# Mutating a helical minibinder against a Microcella Dps family protein

The starting design was a 63-residue minibinder whose two helices lay against a helical surface of the target, a Dps family protein from Microcella.

Target sequence: MATVTAAPQGAKTAELTKGVAAHLTPVVIDLMALAVEGKQAHWHVRGVNFMPVHELLDALVDHAREFSDLAAERIVTLGQPLDARVATIGATTTVPAVSEGFQSTDALVAEVIAGIDATLVTLRSAIDELDEIDPVSQDLAIAITAALEKDRWFLFAHIAA

Starting binder sequence: QRLTPAERAREWALLRAHYQEKSGHLQFIYDLAVQQGDTANADETFEWMRKARARFERDYAAA

On binder helix 1, Lys22 reached the target's Gln138, Asp139 and Ile142, while His25, Leu26, Phe28, Ile29 and Leu32 covered the target's surface from Ile142 to Trp153. On binder helix 2, Asn41, Glu44 and Trp48 faced the target's Arg124, Ile127 and Asp128, and Arg55 rested on its Pro135.

All structures here were modeled, and every effect on binding is a prediction drawn from them, not a measurement. In each round, a script mutated the best design so far, called the parent.

## Round 1: Ile29Leu + Asn41Trp + Glu44Tyr

Binder Ile29 lay against the target's Thr145 and Ala146, Asn41 touched its Arg124, and Glu44 sat near its Asp128.

Computed binding went down, so the starting design stayed. Leu29 additionally reached the target's Glu149, Trp41 met Arg124 and Thr145 and hydrogen-bonded to Glu149, and Tyr44 leaned on Arg124. These added contacts did not explain the loss, though two new aromatic rings may have been awkward in a polar patch.

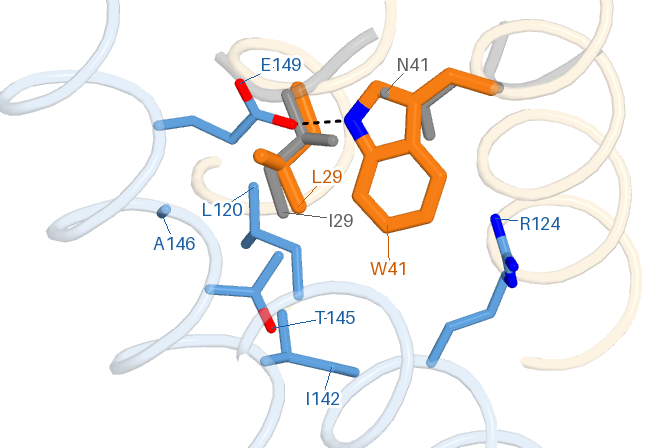
Ile29Leu and Asn41Trp near the target's Arg124, Thr145, Ala146 and Glu149, with old side chains gray, new ones orange and target residues blue. These views use one predicted model apiece and draw its polar contacts as dashes; a bond that most other predictions lack is treated as absent in the text.

## Round 2: Arg10Lys

Arg10, on binder helix 1, had no lasting contact with the target.

Predicted binding was essentially unchanged, and the mutation was dropped. Lys10 made no steady contact either, and it preserved the positive charge.

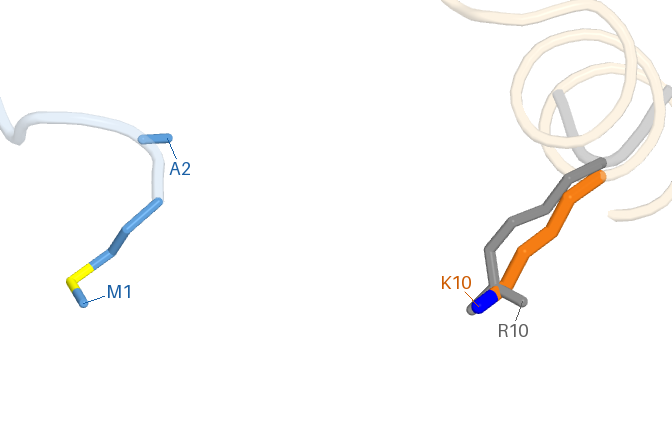
Arg10Lys, shown with the target's Met1 and Ala2.

## Round 3: Glu44Gln

Glu44, on binder helix 2, held its negative charge close to that of the target's Asp128.

The variant was predicted to bind more tightly and became the parent. Gln44 hydrogen-bonded to Asp128 and lay against the target's Arg124. Glutamine is about the size of glutamate but is neutral and can donate hydrogen bonds, so it probably turned a repulsion into an attraction.

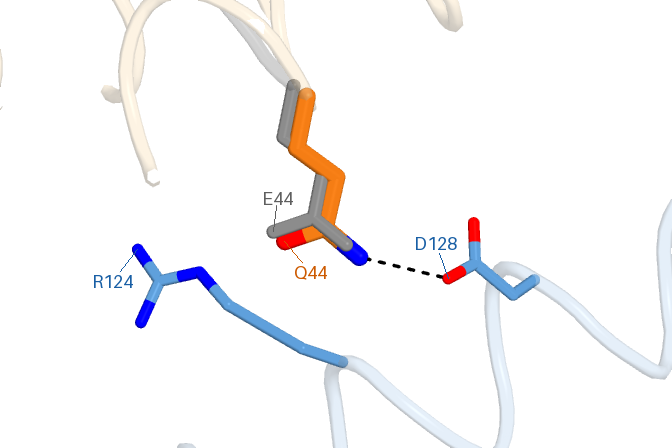
Glu44Gln beside the target's Arg124 and Asp128.

## Round 4: Lys22Ser + Asn41Glu + Gln44Glu

Binder Lys22 formed a salt bridge with the target's Asp139, hydrogen-bonded to Gln138 and touched Ile142. In this parent, Asn41 hydrogen-bonded to the target's Arg124, and Gln44 to its Asp128.

Computed binding fell, and the parent was kept. Ser22 offered only a hydrogen bond to Asp139. Glu41 gained a salt bridge with Arg124 but sat near the target's Glu149, while Glu44 again faced Asp128. Both the lost lysine contacts and the like-charge pairings plausibly contributed.

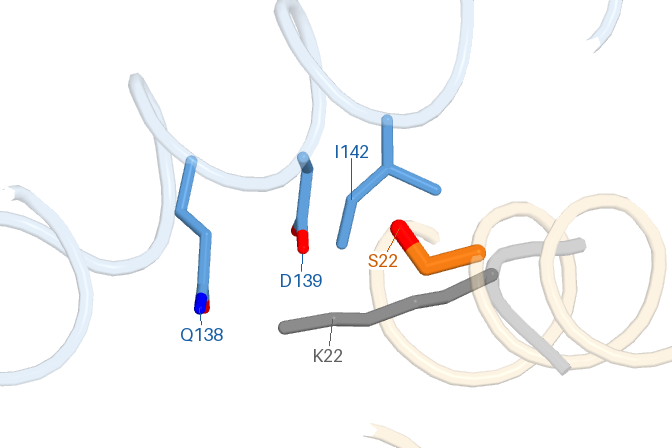
Lys22Ser beside the target's Gln138, Asp139 and Ile142.

## Round 5: Phe28Met

The ring of binder Phe28 covered the target's Ala146, Glu149 and Lys150.

Computed binding held about level, and the parent stayed. Met28 touched only Ala146, while a backbone hydrogen bond appeared between binder Asn41 and target Arg124. The ring's wider reach was apparently dispensable, or its loss was offset.

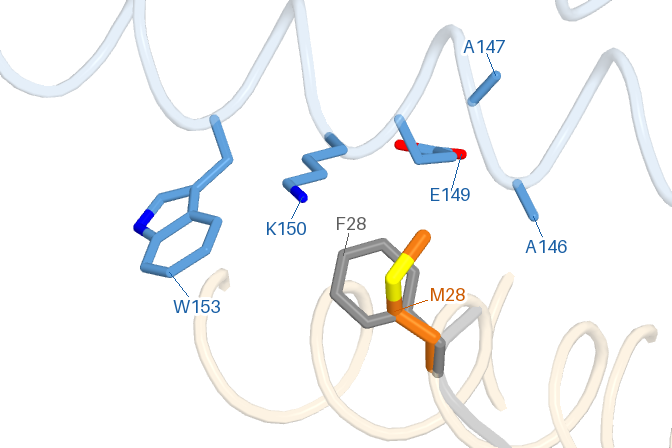
Phe28Met near the target's Ala146, Glu149, Lys150 and Trp153.

## Round 6: Leu26Tyr + Gln44Asn

Binder Leu26 rested on the target's Ile142, and Gln44 spanned its Arg124 and Asp128.

This pair was predicted to bind much more weakly and was discarded. The binder could not be placed reliably, leaving no new contacts to interpret. Tyrosine may have been too bulky against Ile142, or asparagine too short to stand in for glutamine.

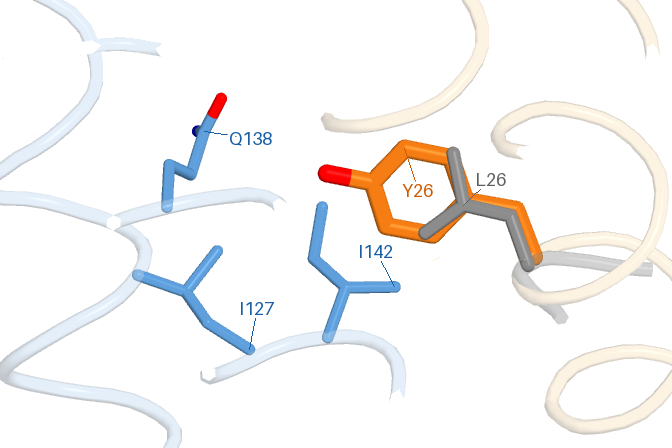
Leu26Tyr near the target's Ile127, Gln138 and Ile142.

## Round 7: Leu26Thr + Asn41His + Gln44Tyr

Binder Leu26 made a hydrophobic contact with the target's Ile142, while Asn41 and Gln44 hydrogen-bonded to its Arg124 and Asp128, respectively.

Computed binding dropped sharply, and the parent remained. No dependable bound arrangement emerged. Threonine offers less nonpolar surface than leucine, and rings replaced both amides, so both helices may have lost their fit.

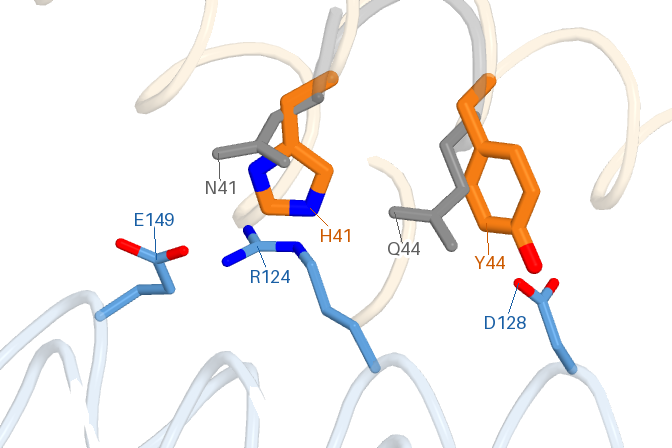
Gln44Tyr and Asn41His, overlaid on the parent's pose, near the target's Arg124, Asp128 and Glu149.

## Round 8: Leu32Val + Asn41Glu

Binder Leu32 touched the target's Glu149 and Trp153, and Asn41 was hydrogen-bonded to its Arg124.

Weaker binding was predicted, so neither mutation was kept. The shorter Val32 retained Glu149 but lost Trp153, and Glu41 formed a salt bridge with Arg124. Binder Ile29 gained contact with Glu149, while Gln44 no longer lay against Arg124. The salt bridge apparently did not compensate for the other changes.

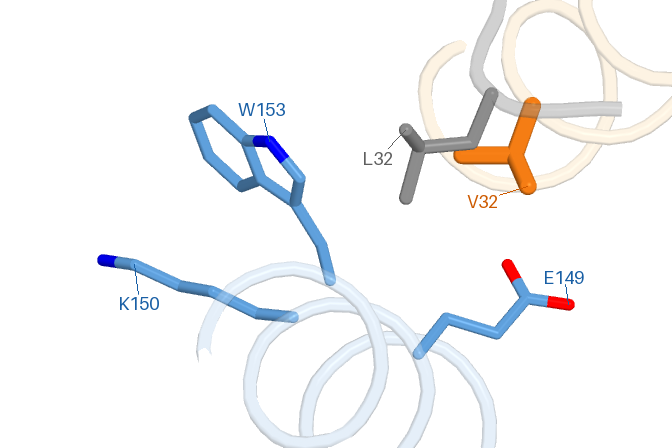
Leu32Val beside the target's Glu149, Lys150 and Trp153.

## Round 9: Phe28Trp + Gln35Val + Asn41Glu

Binder Phe28 lay over the target's Ala146, Glu149 and Lys150, and Asn41 engaged its Arg124. Gln35 had no regular partner on the target.

Computed binding went down steeply, and the set was rejected. Trp28 kept Ala146 and Lys150, Val35 stayed out of steady contact, and Glu41 paired with Arg124 but approached the like-charged Glu149. Binder Leu32 lost the target's Trp153, and Gln44 lost both Arg124 and Asp128, suggesting a disturbance along both helices. Glu41 had now accompanied several losses, though never as the only mutation.

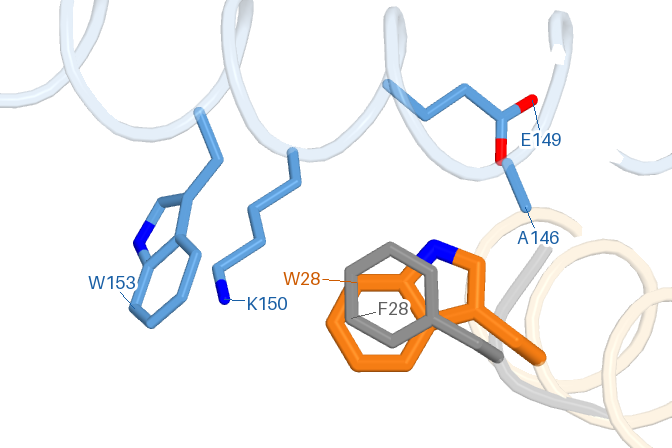
Phe28Trp near the target's Ala146, Glu149, Lys150 and Trp153.

## Round 10: His25Phe + Ile29Tyr

Binder His25 sat over the target's Ala143 and Ala146, and Ile29 over its Thr145 and Ala146.

The variant was predicted to bind far more weakly and was set aside. Its position on the target was uncertain. Small target side chains let helices approach closely, so the larger replacements may not have had room.

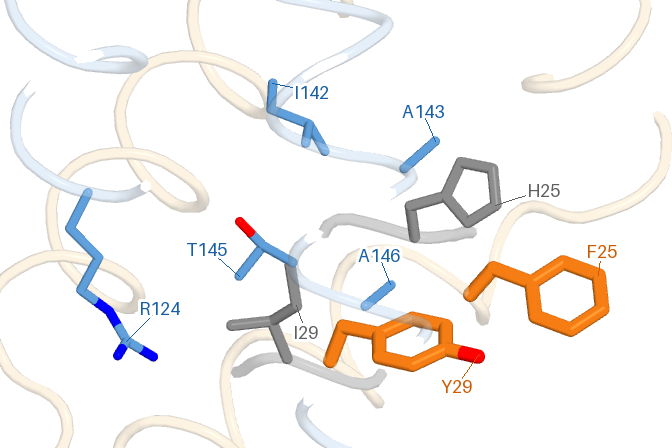
Ile29Tyr and His25Phe, overlaid on the parent's pose, near the target's Ile142, Ala143, Thr145 and Ala146.

## Round 11: Thr4Ser + Trp12Arg + Ile29Leu

Neither Thr4, in a binder loop, nor Trp12, on helix 1, steadily touched the target. Ile29 contacted the target's Thr145 and Ala146.

Computed binding went up, and all three mutations entered the parent. Ser4 and Arg12 remained without steady contacts, while Leu29 extended to the target's Glu149. Binder His25 gained the target's Ile142, although Leu32 lost Trp153 and Asn41 lost its hydrogen bond to Arg124.

Leucine may have fitted better, and it favors helices more than isoleucine does, but its effect was not isolated. Its presence here suggested that the loss in round 1 owed more to Trp41 or Tyr44.

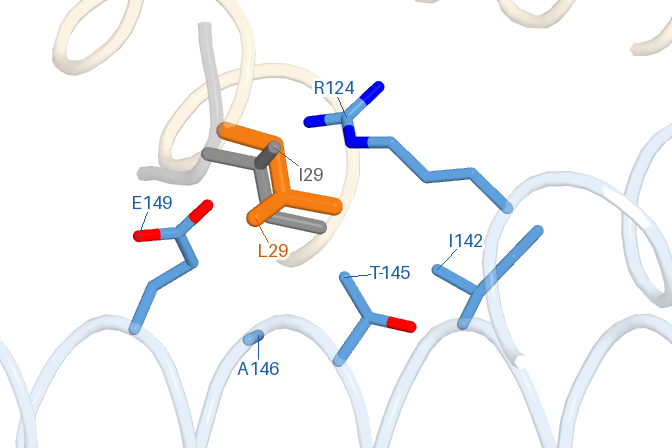
Ile29Leu beside the target's Thr145, Ala146 and Glu149.

## Round 12: Trp48His + Arg55Tyr

Binder Trp48 lay across the target's Arg124, Ile127 and Asp128, hydrogen-bonding to the last. Arg55 touched the target's Pro135 and held Asp131 through a salt bridge and a backbone hydrogen bond.

Predicted binding suffered a large loss, so the parent stood. The model gave no trustworthy placement. Histidine covers less surface than tryptophan, and tyrosine lacks arginine's charge, so helix 2 probably lost much of its hold.

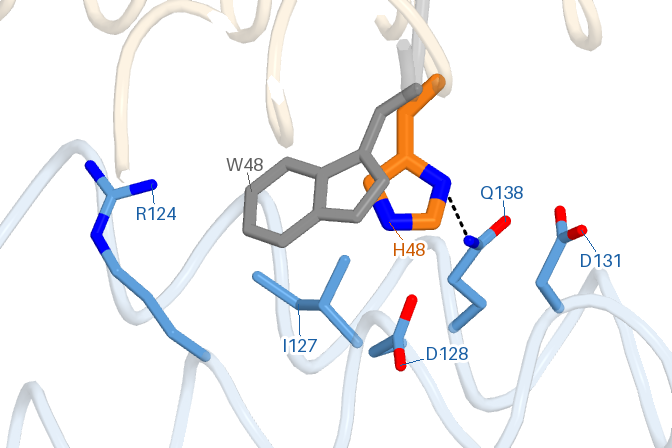
Trp48His near the target's Arg124, Ile127, Asp128 and Asp131.

## Round 13: Asp38Asn + Ala63Val

Asp38 lay in the loop between the binder's helices and Ala63 at its C-terminus, both without steady target contacts.

Tighter binding was predicted, and the pair was carried forward. Neither new residue engaged the target. Elsewhere, binder Lys51 gained a salt bridge with the target's Asp131, Gln44 settled against Asp128, and His25 lost Ile142. Removing a negative charge might have suited this acidic surface, but the contacts gave no direct explanation.

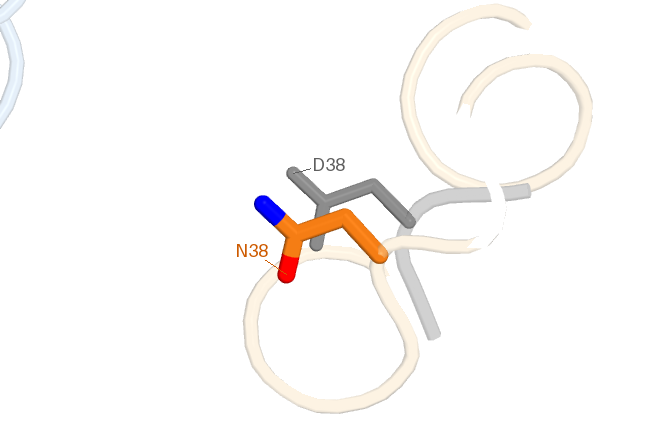
Asp38Asn, with no target residue near enough to draw.

## Round 14: Ala9Val

Ala9 sat early in binder helix 1, away from the interface.

Computed binding hardly moved, and alanine was retained. Val9 also lacked a target partner, which probably explained the indifference.

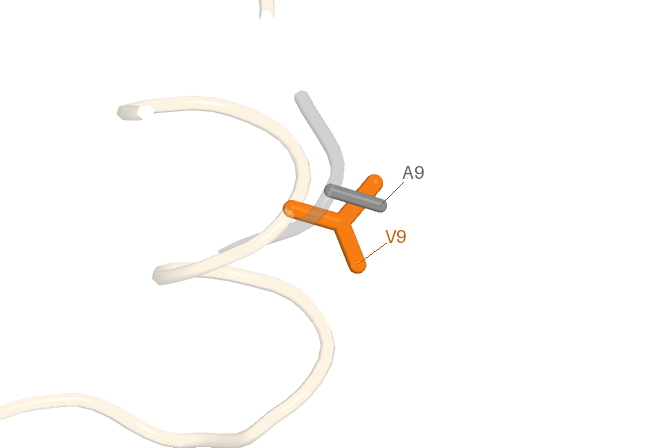
Ala9Val, with no target residue close enough to show.

## Round 15: Arg2Asn

Arg2, in the binder's N-terminal loop, made no persistent target contact.

The variant was predicted to bind about as tightly as the parent, which stayed. Asn2 was likewise unengaged, so the charge here appeared to matter little.

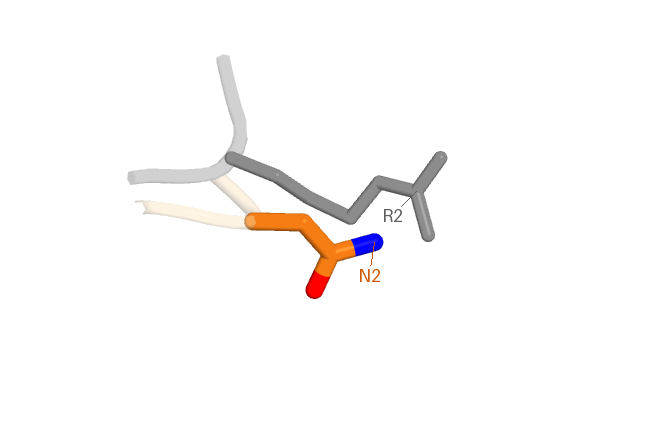
Arg2Asn, with no target residue within drawing range.

## Round 16: Leu29Phe + Asn41Gln

Binder Leu29 fitted against the target's Thr145, Ala146 and Glu149, and Asn41 touched its Arg124.

Computed binding fell a long way, and both mutations were dropped. No reliable complex was obtained. As in round 10, a ring at position 29 may have crowded the interface, though the longer Gln41 could also have contributed.

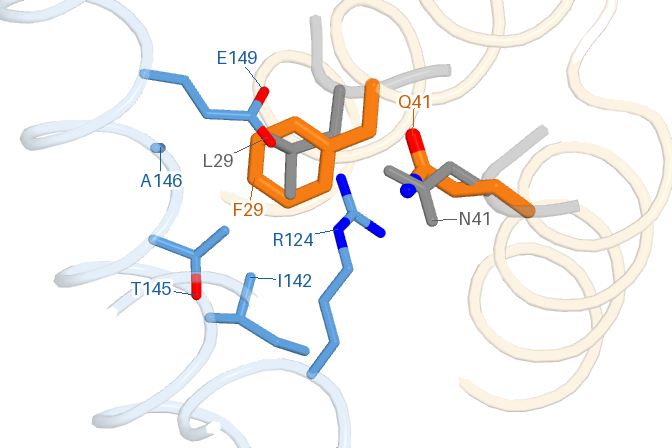
Leu29Phe and Asn41Gln near the target's Arg124, Thr145, Ala146 and Glu149.

## The resulting design

The best design came from round 13 and carried Thr4Ser + Trp12Arg + Ile29Leu + Asp38Asn + Glu44Gln + Ala63Val.

Its sequence: QRLSPAERARERALLRAHYQEKSGHLQFLYDLAVQQGNTANADQTFEWMRKARARFERDYAAV

It was predicted to bind far more tightly than the starting design, with a confidently modeled interface. That model also had hydrogen bonds from binder His18 to target Asp139, and from binder Gln44 and Thr45 to target Arg124.

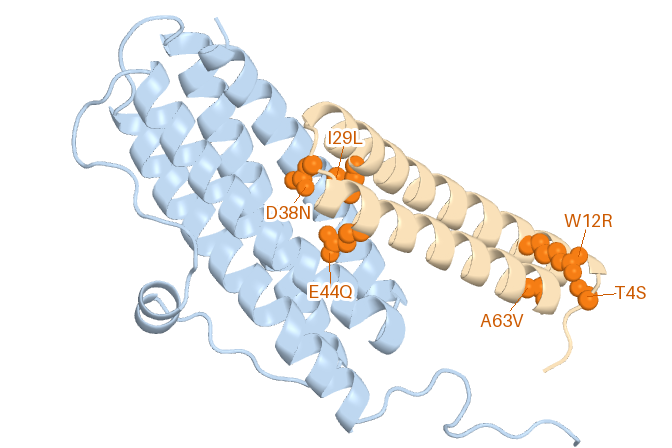
The whole final complex, with the target pale blue, the binder pale orange and side chains that differ from the start as orange spheres.

## What the predictions favor against this target

On binder helix 1, the predictions favored a long, positive Lys22 beside the target's Asp139, with His25, Leu26, Leu29 and Leu32 fitting closely along the target's Ile142 to Glu149. Position 28 accepted either phenylalanine or methionine.

On binder helix 2, they favored a small amide at 41 by the target's Arg124, neutral Gln44 bonding to its Asp128, the broad Trp48 ring over its Arg124 and Ile127, and positive Lys51 and Arg55 by its Asp131.

The clearest thing to avoid was a negative charge at binder position 44, since replacing it with glutamine alone raised computed binding. The models also argued against aromatic rings at 26, 29, 41 or 44, glutamate at 41, and shorter side chains at 22, 26, 32 or 48, although those warnings all came from combined mutations.